The target was a DUF192 domain-containing protein.

Target sequence: MKKIVTAPHLKSPLCKSMKEATTLQDRIIGLMFSKTMETFDGLMITPCNSIHTFFMRYPIDVIFLDKNFIVVKIIRNLSPWRITWIYLRAVQVLELPANTIPDNLKINDKIEVLCTN

Starting nanobody, numbered sequentially along the chain: QVQLQESGGGLVQPGGSLRLSCAASGFTFSDYFMSWVRQAPEKGLEWVSTIFPLSSTAYYKDSVKGRFTVSRDNAKNTLYLQMNSLKPEDAAQYYCARLEKDGDDFRLDPHALRGQGTQVTVSS

In silico complex, binder last:
Amino acid sequence: MKKIVTAPHLKSPLCKSMKEATTLQDRIIGLMFSKTMETFDGLMITPCNSIHTFFMRYPIDVIFLDKNFIVVKIIRNLSPWRITWIYLRAVQVLELPANTIPDNLKINDKIEVLCTN
Amino acid sequence: QVQLQESGGGLVQPGGSLRLSCAASGFTFSDYFMSWVRQAPEKGLEWVSTIFPLSSTAYYKDSVKGRFTVSRDNAKNTLYLQMNSLKPEDAAQYYCARLEKDGDDFRLDPHALRGQGTQVTVSS
């Protein structure tokens, strides 16, 4: 069904209809985000510890997460034509539309993925 | 001063192979992400591949994955692009680019290419 991504101290979820991308990491990031954001408002890429925006036309917000969904790194407004370092603790990355991540989400916060039936 | 010089282009038939080189000088080559980009007459600048500073880890545009291999020799300050199974749509002027650190990420500026590029032509 729908997967909602949030954290306990946030008043609104980070996204309400998350899509998961597993195994085709380098092909999925830009194509999935740019072509399919009509039906979902967040993309969780697993496994992933680095991303790039070389085929993007607009910026995105990015959250790097460890295996327990603890925030390892937050990048707001990652512009097109960029690449990140490899974040060794990260095992998954959440991509969101630019300007989605609130200021009170911090490194070491825990993210929750909630399924709605 | 930073200099990049591309070479190895030429005329090849469809299905053929070429190996491009990019000689770098004026900076510590091993510290930088390096990219290949290309430009065909009727298209804007197109990203092809990017390789990490001290690693064989690389990203590729989907249409070249499995056919192209980017590599670097940090001892020789040289970036390479092995292009196999060339197609007419691969014909372009190819450029190498050094990525610039910008805060916590790295930027490829498509409007600030430094070298002359090298022409790849694919025709029968």

All structures and outcomes described here were computational predictions, not measurements.

## Design 1: D105M and L108Y

With D105M and L108Y in CDR3, the nanobody was predicted to bind much more weakly than the starting design. M105 lost the aspartate's salt bridge to target R82 and lay against target I75 and L78. Y108 retained the leucine's contacts with target F54 and W81, but elsewhere binder F33 lost its packing against target W85, as did binder W47 against target H52. The larger ring may have shifted the interface, although neither mutation was tested alone.

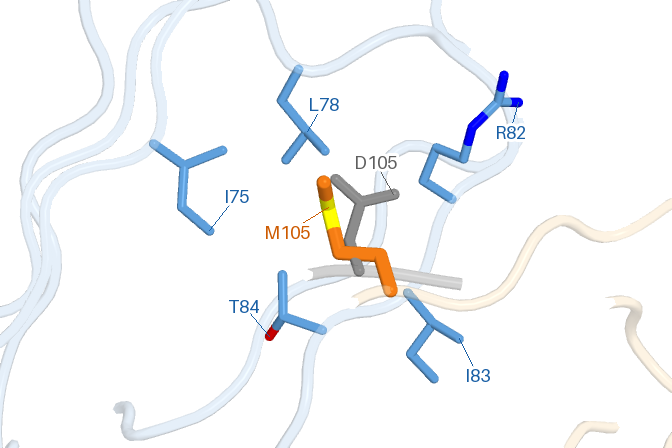
D105M beside target I75, L78 and R82, with the old side chain in gray, the new one in orange and target residues in blue. Only one of the repeated predictions is pictured each time, with dashes for its possible hydrogen bonds; only those that persist from model to model count as bonds in the text.

## Design 2: D102W and L108W

The CDR3 mutations D102W and L108W made the modelled interface deteriorate sharply. In the starting design, D102 formed a salt bridge with target R82, and L108 rested against target F54 and W81. The variant could not be placed reliably, so the lost charge pair and crowding at position 108 remained only possible explanations.

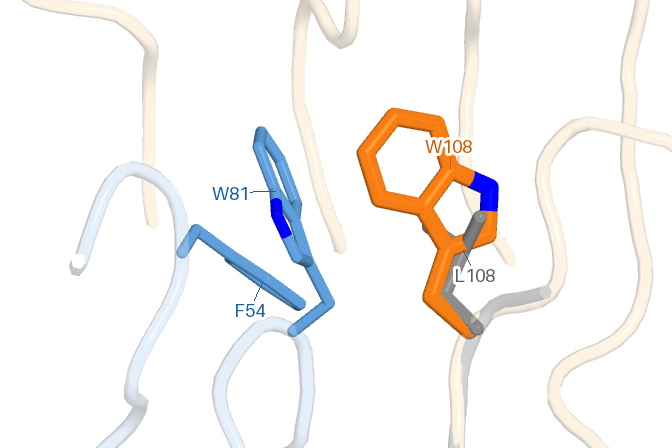
L108W with target F54 and W81.

## Design 3: F33R and D104S

Combining F33R in CDR1 with D104S in CDR3 was expected to give a far weaker binder. F33 had covered target I83 and W85, and D104 had paired with target K73. The nanobody adopted a different pose, in which R33 formed a salt bridge with target E112 and S104 had no consistent partner. Removing a hydrophobic contact and a charge pair together plausibly destabilized the original arrangement.

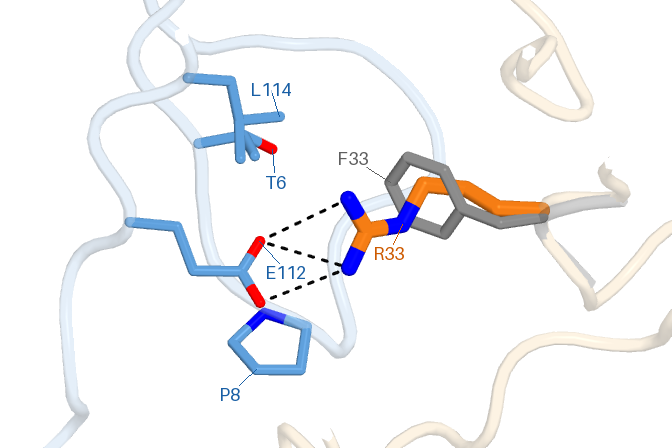
F33R near target T6, P8, E112 and L114, with the old binder laid onto the new pose.

## Design 4: F106Y and L108D

F106Y and L108D, both in CDR3, greatly weakened predicted binding. Binder F106 and L108 had formed backbone hydrogen bonds to target I83 and W81, respectively, while their side chains met aromatic target residues. No dependable pose emerged for the variant. Burying a carboxylate against target F54 and W81 would probably be costly, but this could not be separated from the effect of the added tyrosine hydroxyl.

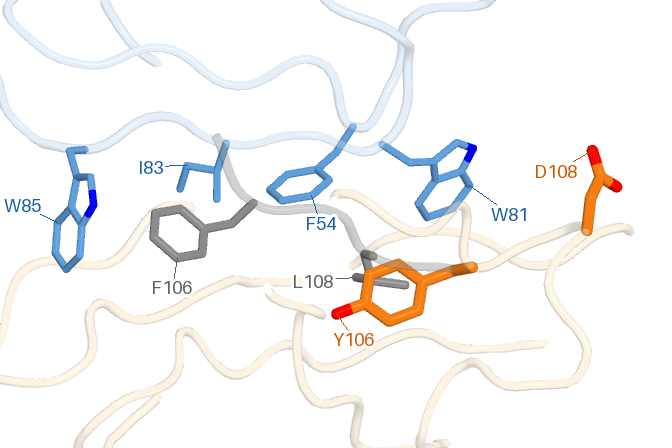
F106Y and L108D with target F54, W81, I83 and W85, the variant laid onto the earlier design's pose.

## Design 5: F106I

The single mutation F106I caused a large deterioration of the modelled interface. The phenylalanine had lain against target W85 and bonded through its backbone to target I83, whereas the variant's position on the target was uncertain. Isoleucine is also hydrophobic, which suggested that shape mattered: a side chain branched next to the backbone may fit poorly where a flat ring had been.

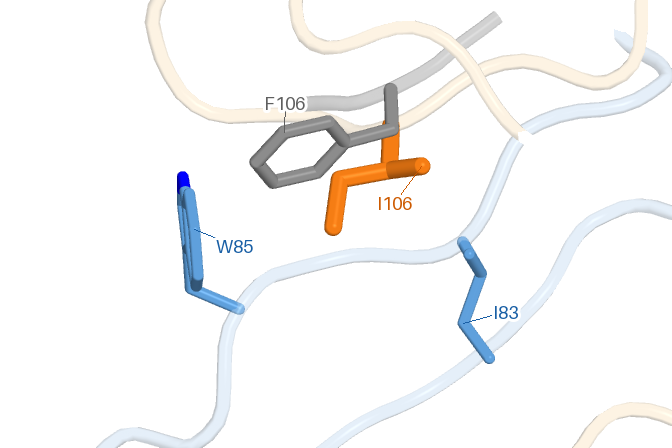
F106I with target I83 and W85.

## Design 6: D105T and P110N

The nanobody carrying D105T and P110N in CDR3 was predicted to bind more tightly than the starting design and became the current lead. T105 gave up the salt bridge to target R82, kept contact with target L78 and gained target I75. N110 only grazed target W81, against which the proline had rested, and binder D102 no longer packed against R82, though it retained its salt bridge. A small neutral residue may suit the aliphatic I75/L78 patch better than aspartate, but the gain could not be assigned to either mutation.

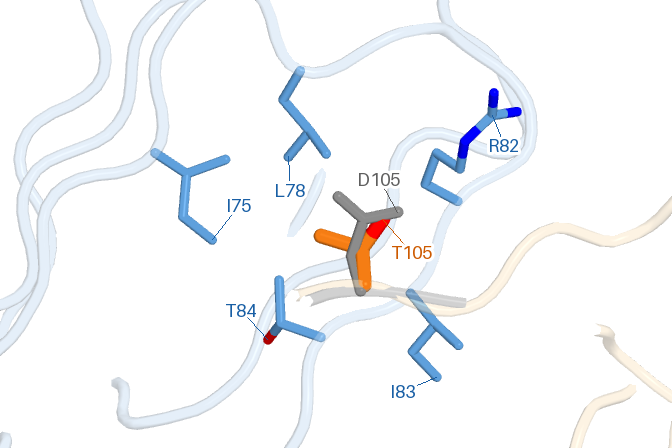
D105T with target I75, L78 and R82.

## Design 7: F52Y and F106S

Relative to the current lead, F52Y in CDR2 with F106S in CDR3 was expected to yield a weaker binder. Y52 stayed against target I83 and I86 and gained a hydrogen bond to target S50, but lost contact with target W85. S106 preserved the backbone bond to I83. Meanwhile, binder Y59 lost a hydrogen bond to S50, and binder W47 and T105 drew away from target H52 and I75, respectively. The new bond thus appeared to replace an existing one while packing was lost.

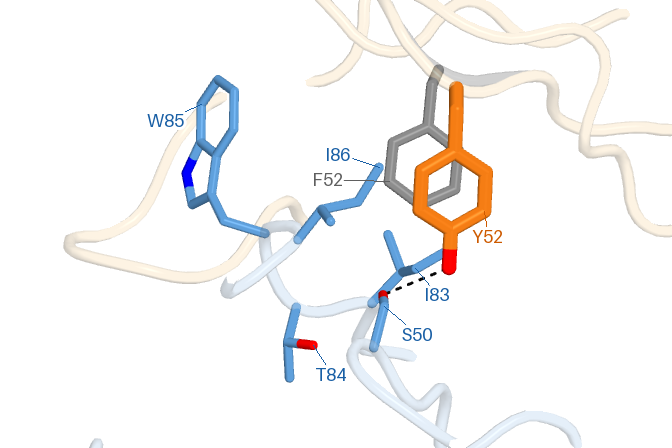
F52Y with target S50, I83, W85 and I86.

## Design 8: T105K

Predicted binding was much weaker after the CDR3 mutation T105K. The threonine had sat against target I75 and L78, and no reliable arrangement was found with lysine. A positive charge may have been poorly tolerated on this hydrophobic patch, particularly with target R82 nearby.

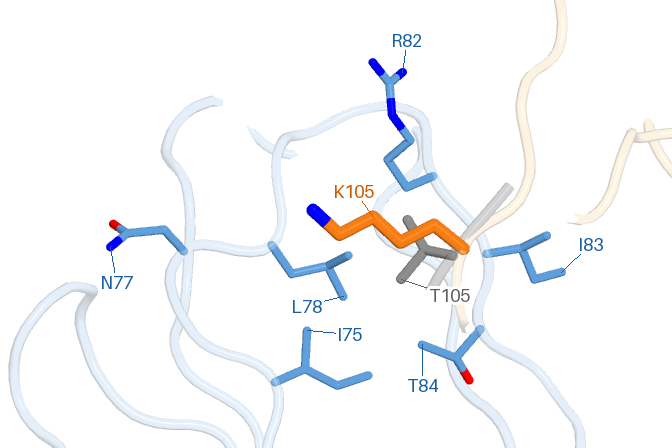
T105K with target I75, L78 and R82.

## Design 9: T57F and D104L

When T57F in CDR2 was paired with D104L in CDR3, the modelled interface deteriorated severely. T57 had only brushed target I86, while D104 had formed a salt bridge with target K73. The new contacts could not be established. Leucine cannot supply that charge pair, and phenylalanine may have been too large for position 57, so either could have contributed.

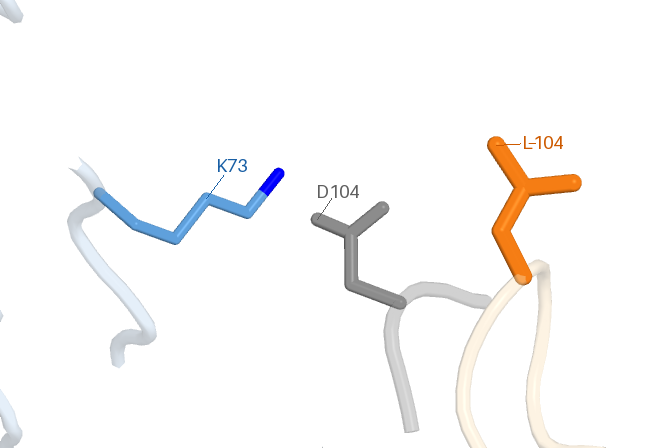
D104L with target K73, the variant laid onto the earlier design's pose.

## Design 10: Y59R

Y59R in CDR2 improved the modelled interface and joined D105T and P110N in the current lead. The tyrosine had hydrogen-bonded to the backbone and side chain of target S50 and leaned on target H52 and I83. Arginine made only glancing contact with target D26, S50, I83 and I86, so the contacts did not explain the gain. Attraction to the acidic D26 was conceivable, but no salt bridge was seen.

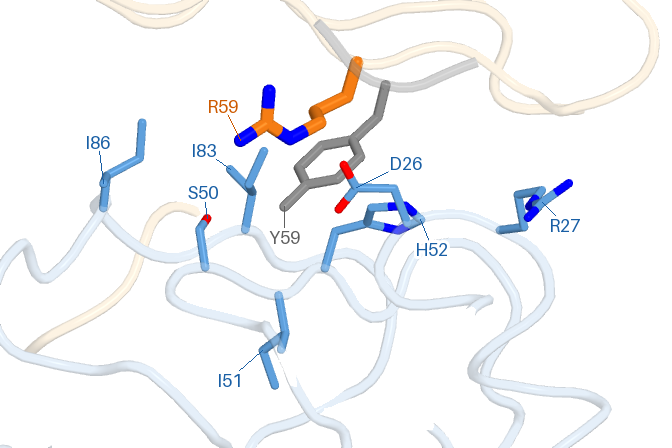
Y59R with target D26, S50, H52, I83 and I86.

## Design 11: F106L

With F106L in CDR3, the nanobody was predicted to bind more weakly than the current lead. Leucine maintained both the backbone bond to target I83 and the contact with target W85, but binder P53 no longer rested on W85. An aromatic ring at position 106 may better support the packing around this tryptophan.

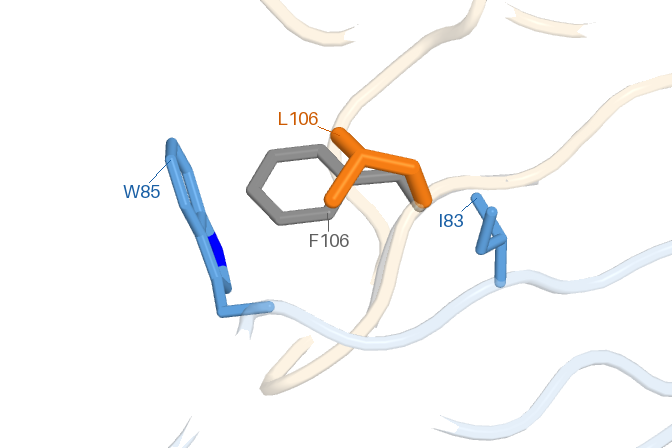
F106L with target I83 and W85.

## Design 12: T50R and L99F

A far weaker binder was expected from T50R in CDR2 together with L99F in CDR3. Binder T50 had been in contact with target F54, and L99 had lightly touched target I83. The variant had no well-defined placement. Both mutations added bulk facing a hydrophobic surface, and one added charge, making crowding or charge burial plausible causes.

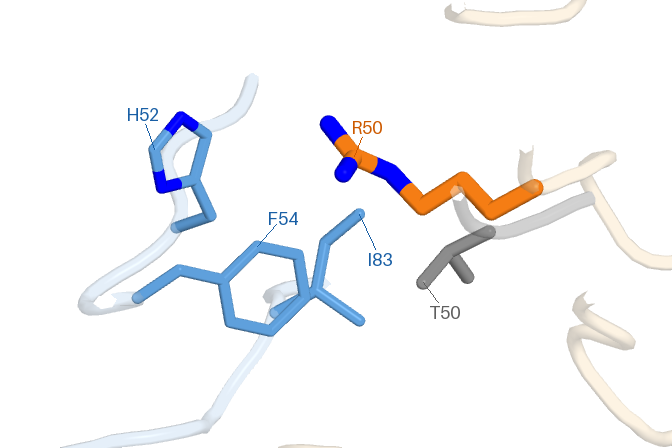
T50R with target H52, F54 and I83.

## Design 13: D102E

D102E in CDR3 left predicted binding essentially unchanged and was not carried forward. Glutamate formed a salt bridge with target R82 just as aspartate had, suggesting that this pairing tolerated a slightly longer side chain.

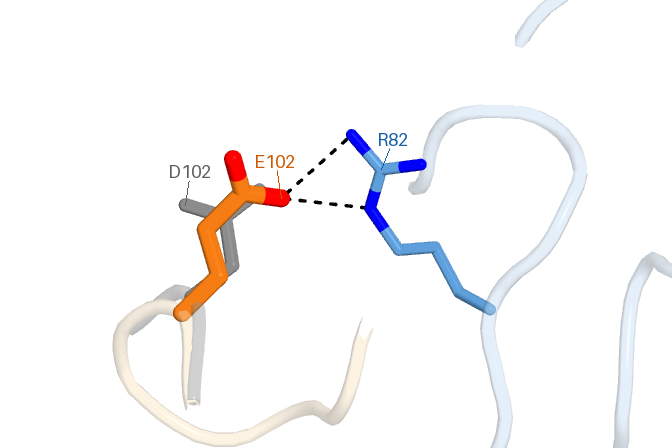
D102E with target R82.

## Design 14: F106W

The modelled interface was about as favorable with F106W as without it, and the current lead kept phenylalanine. Tryptophan preserved the backbone bond to target I83 and the packing against target W85. Together with the isoleucine and leucine results, this pointed to a preference for an aromatic side chain, with no evident benefit from a larger one.

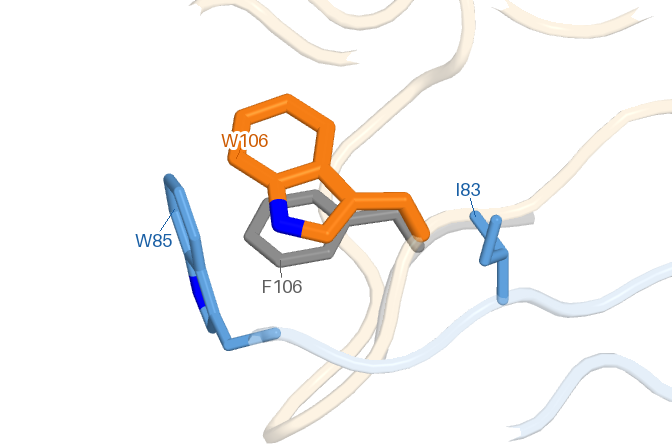
F106W with target I83 and W85.

## Design 15: F33A and T105Y

F33A in CDR1 combined with T105Y in CDR3 weakened predicted binding. A33 lost the phenylalanine's contacts with target I83 and W85, whereas Y105 reached target R82 and T84 in addition to I75 and L78. Binder R59 also gained hydrogen bonds to target S50. However, binder D102 lost its salt bridge to R82, and binder W47 and P53 lost their packing against target W81 and W85, respectively. These losses apparently outweighed the gains, though each mutation's share was unresolved.

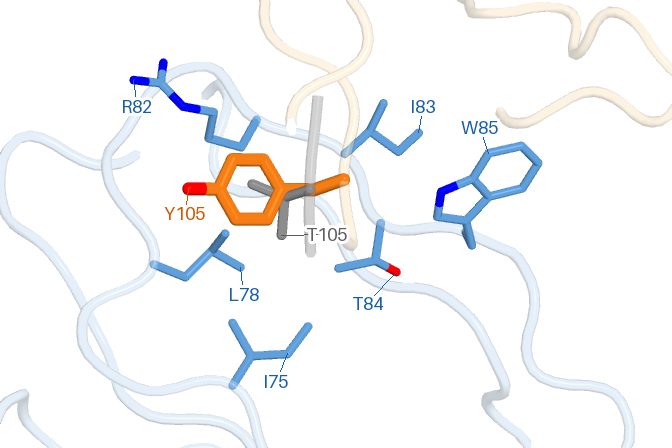
T105Y with target I75, L78, R82 and T84.

## Final design and target preferences

The best design overall was design 10, carrying Y59R, D105T and P110N. It was predicted to bind more tightly than the starting nanobody, and its interface was modelled with moderate confidence.

Final sequence: QVQLQESGGGLVQPGGSLRLSCAASGFTFSDYFMSWVRQAPEKGLEWVSTIFPLSSTARYKDSVKGRFTVSRDNAKNTLYLQMNSLKPEDAAQYYCARLEKDGDTFRLDNHALRGQGTQVTVSS

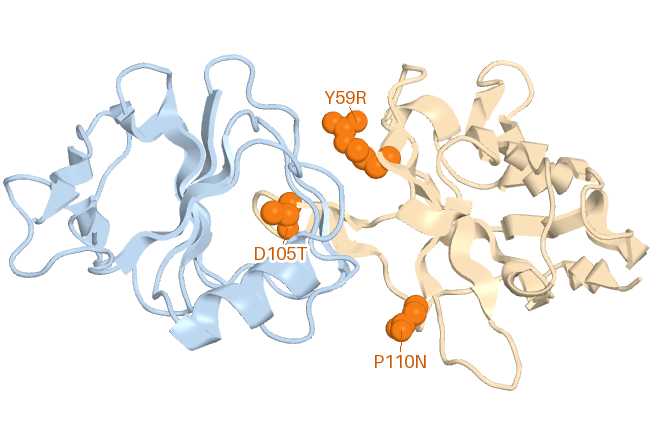
The final complex, with the target in pale blue, the binder in pale orange and side chains differing from the start as orange spheres.

The predictions favored a binder that covered the target's hydrophobic surface at F54, W81, I83 and W85. Binder F33, F52, P53 and F106 gathered around I83 and W85, while framework W47, together with T50 and L108, covered the F54/W81 region. Backbone hydrogen bonds from binder positions 106 and 108 tied CDR3 to a target strand. Acidic residues met the target's basic ones: aspartate or glutamate at 102 for R82, and aspartate at 104 for K73.

Single mutations supported an aromatic residue at binder position 106 and arginine over tyrosine at 59, whereas threonine at 105 and asparagine at 110 were favored as a pair. The predictions argued directly against isoleucine or leucine at 106 and lysine at 105. More tentatively, because the evidence came from paired mutations, they favored keeping the ring at 33 and the acids at 102 and 104, and avoiding added bulk or charge at 50 and 108.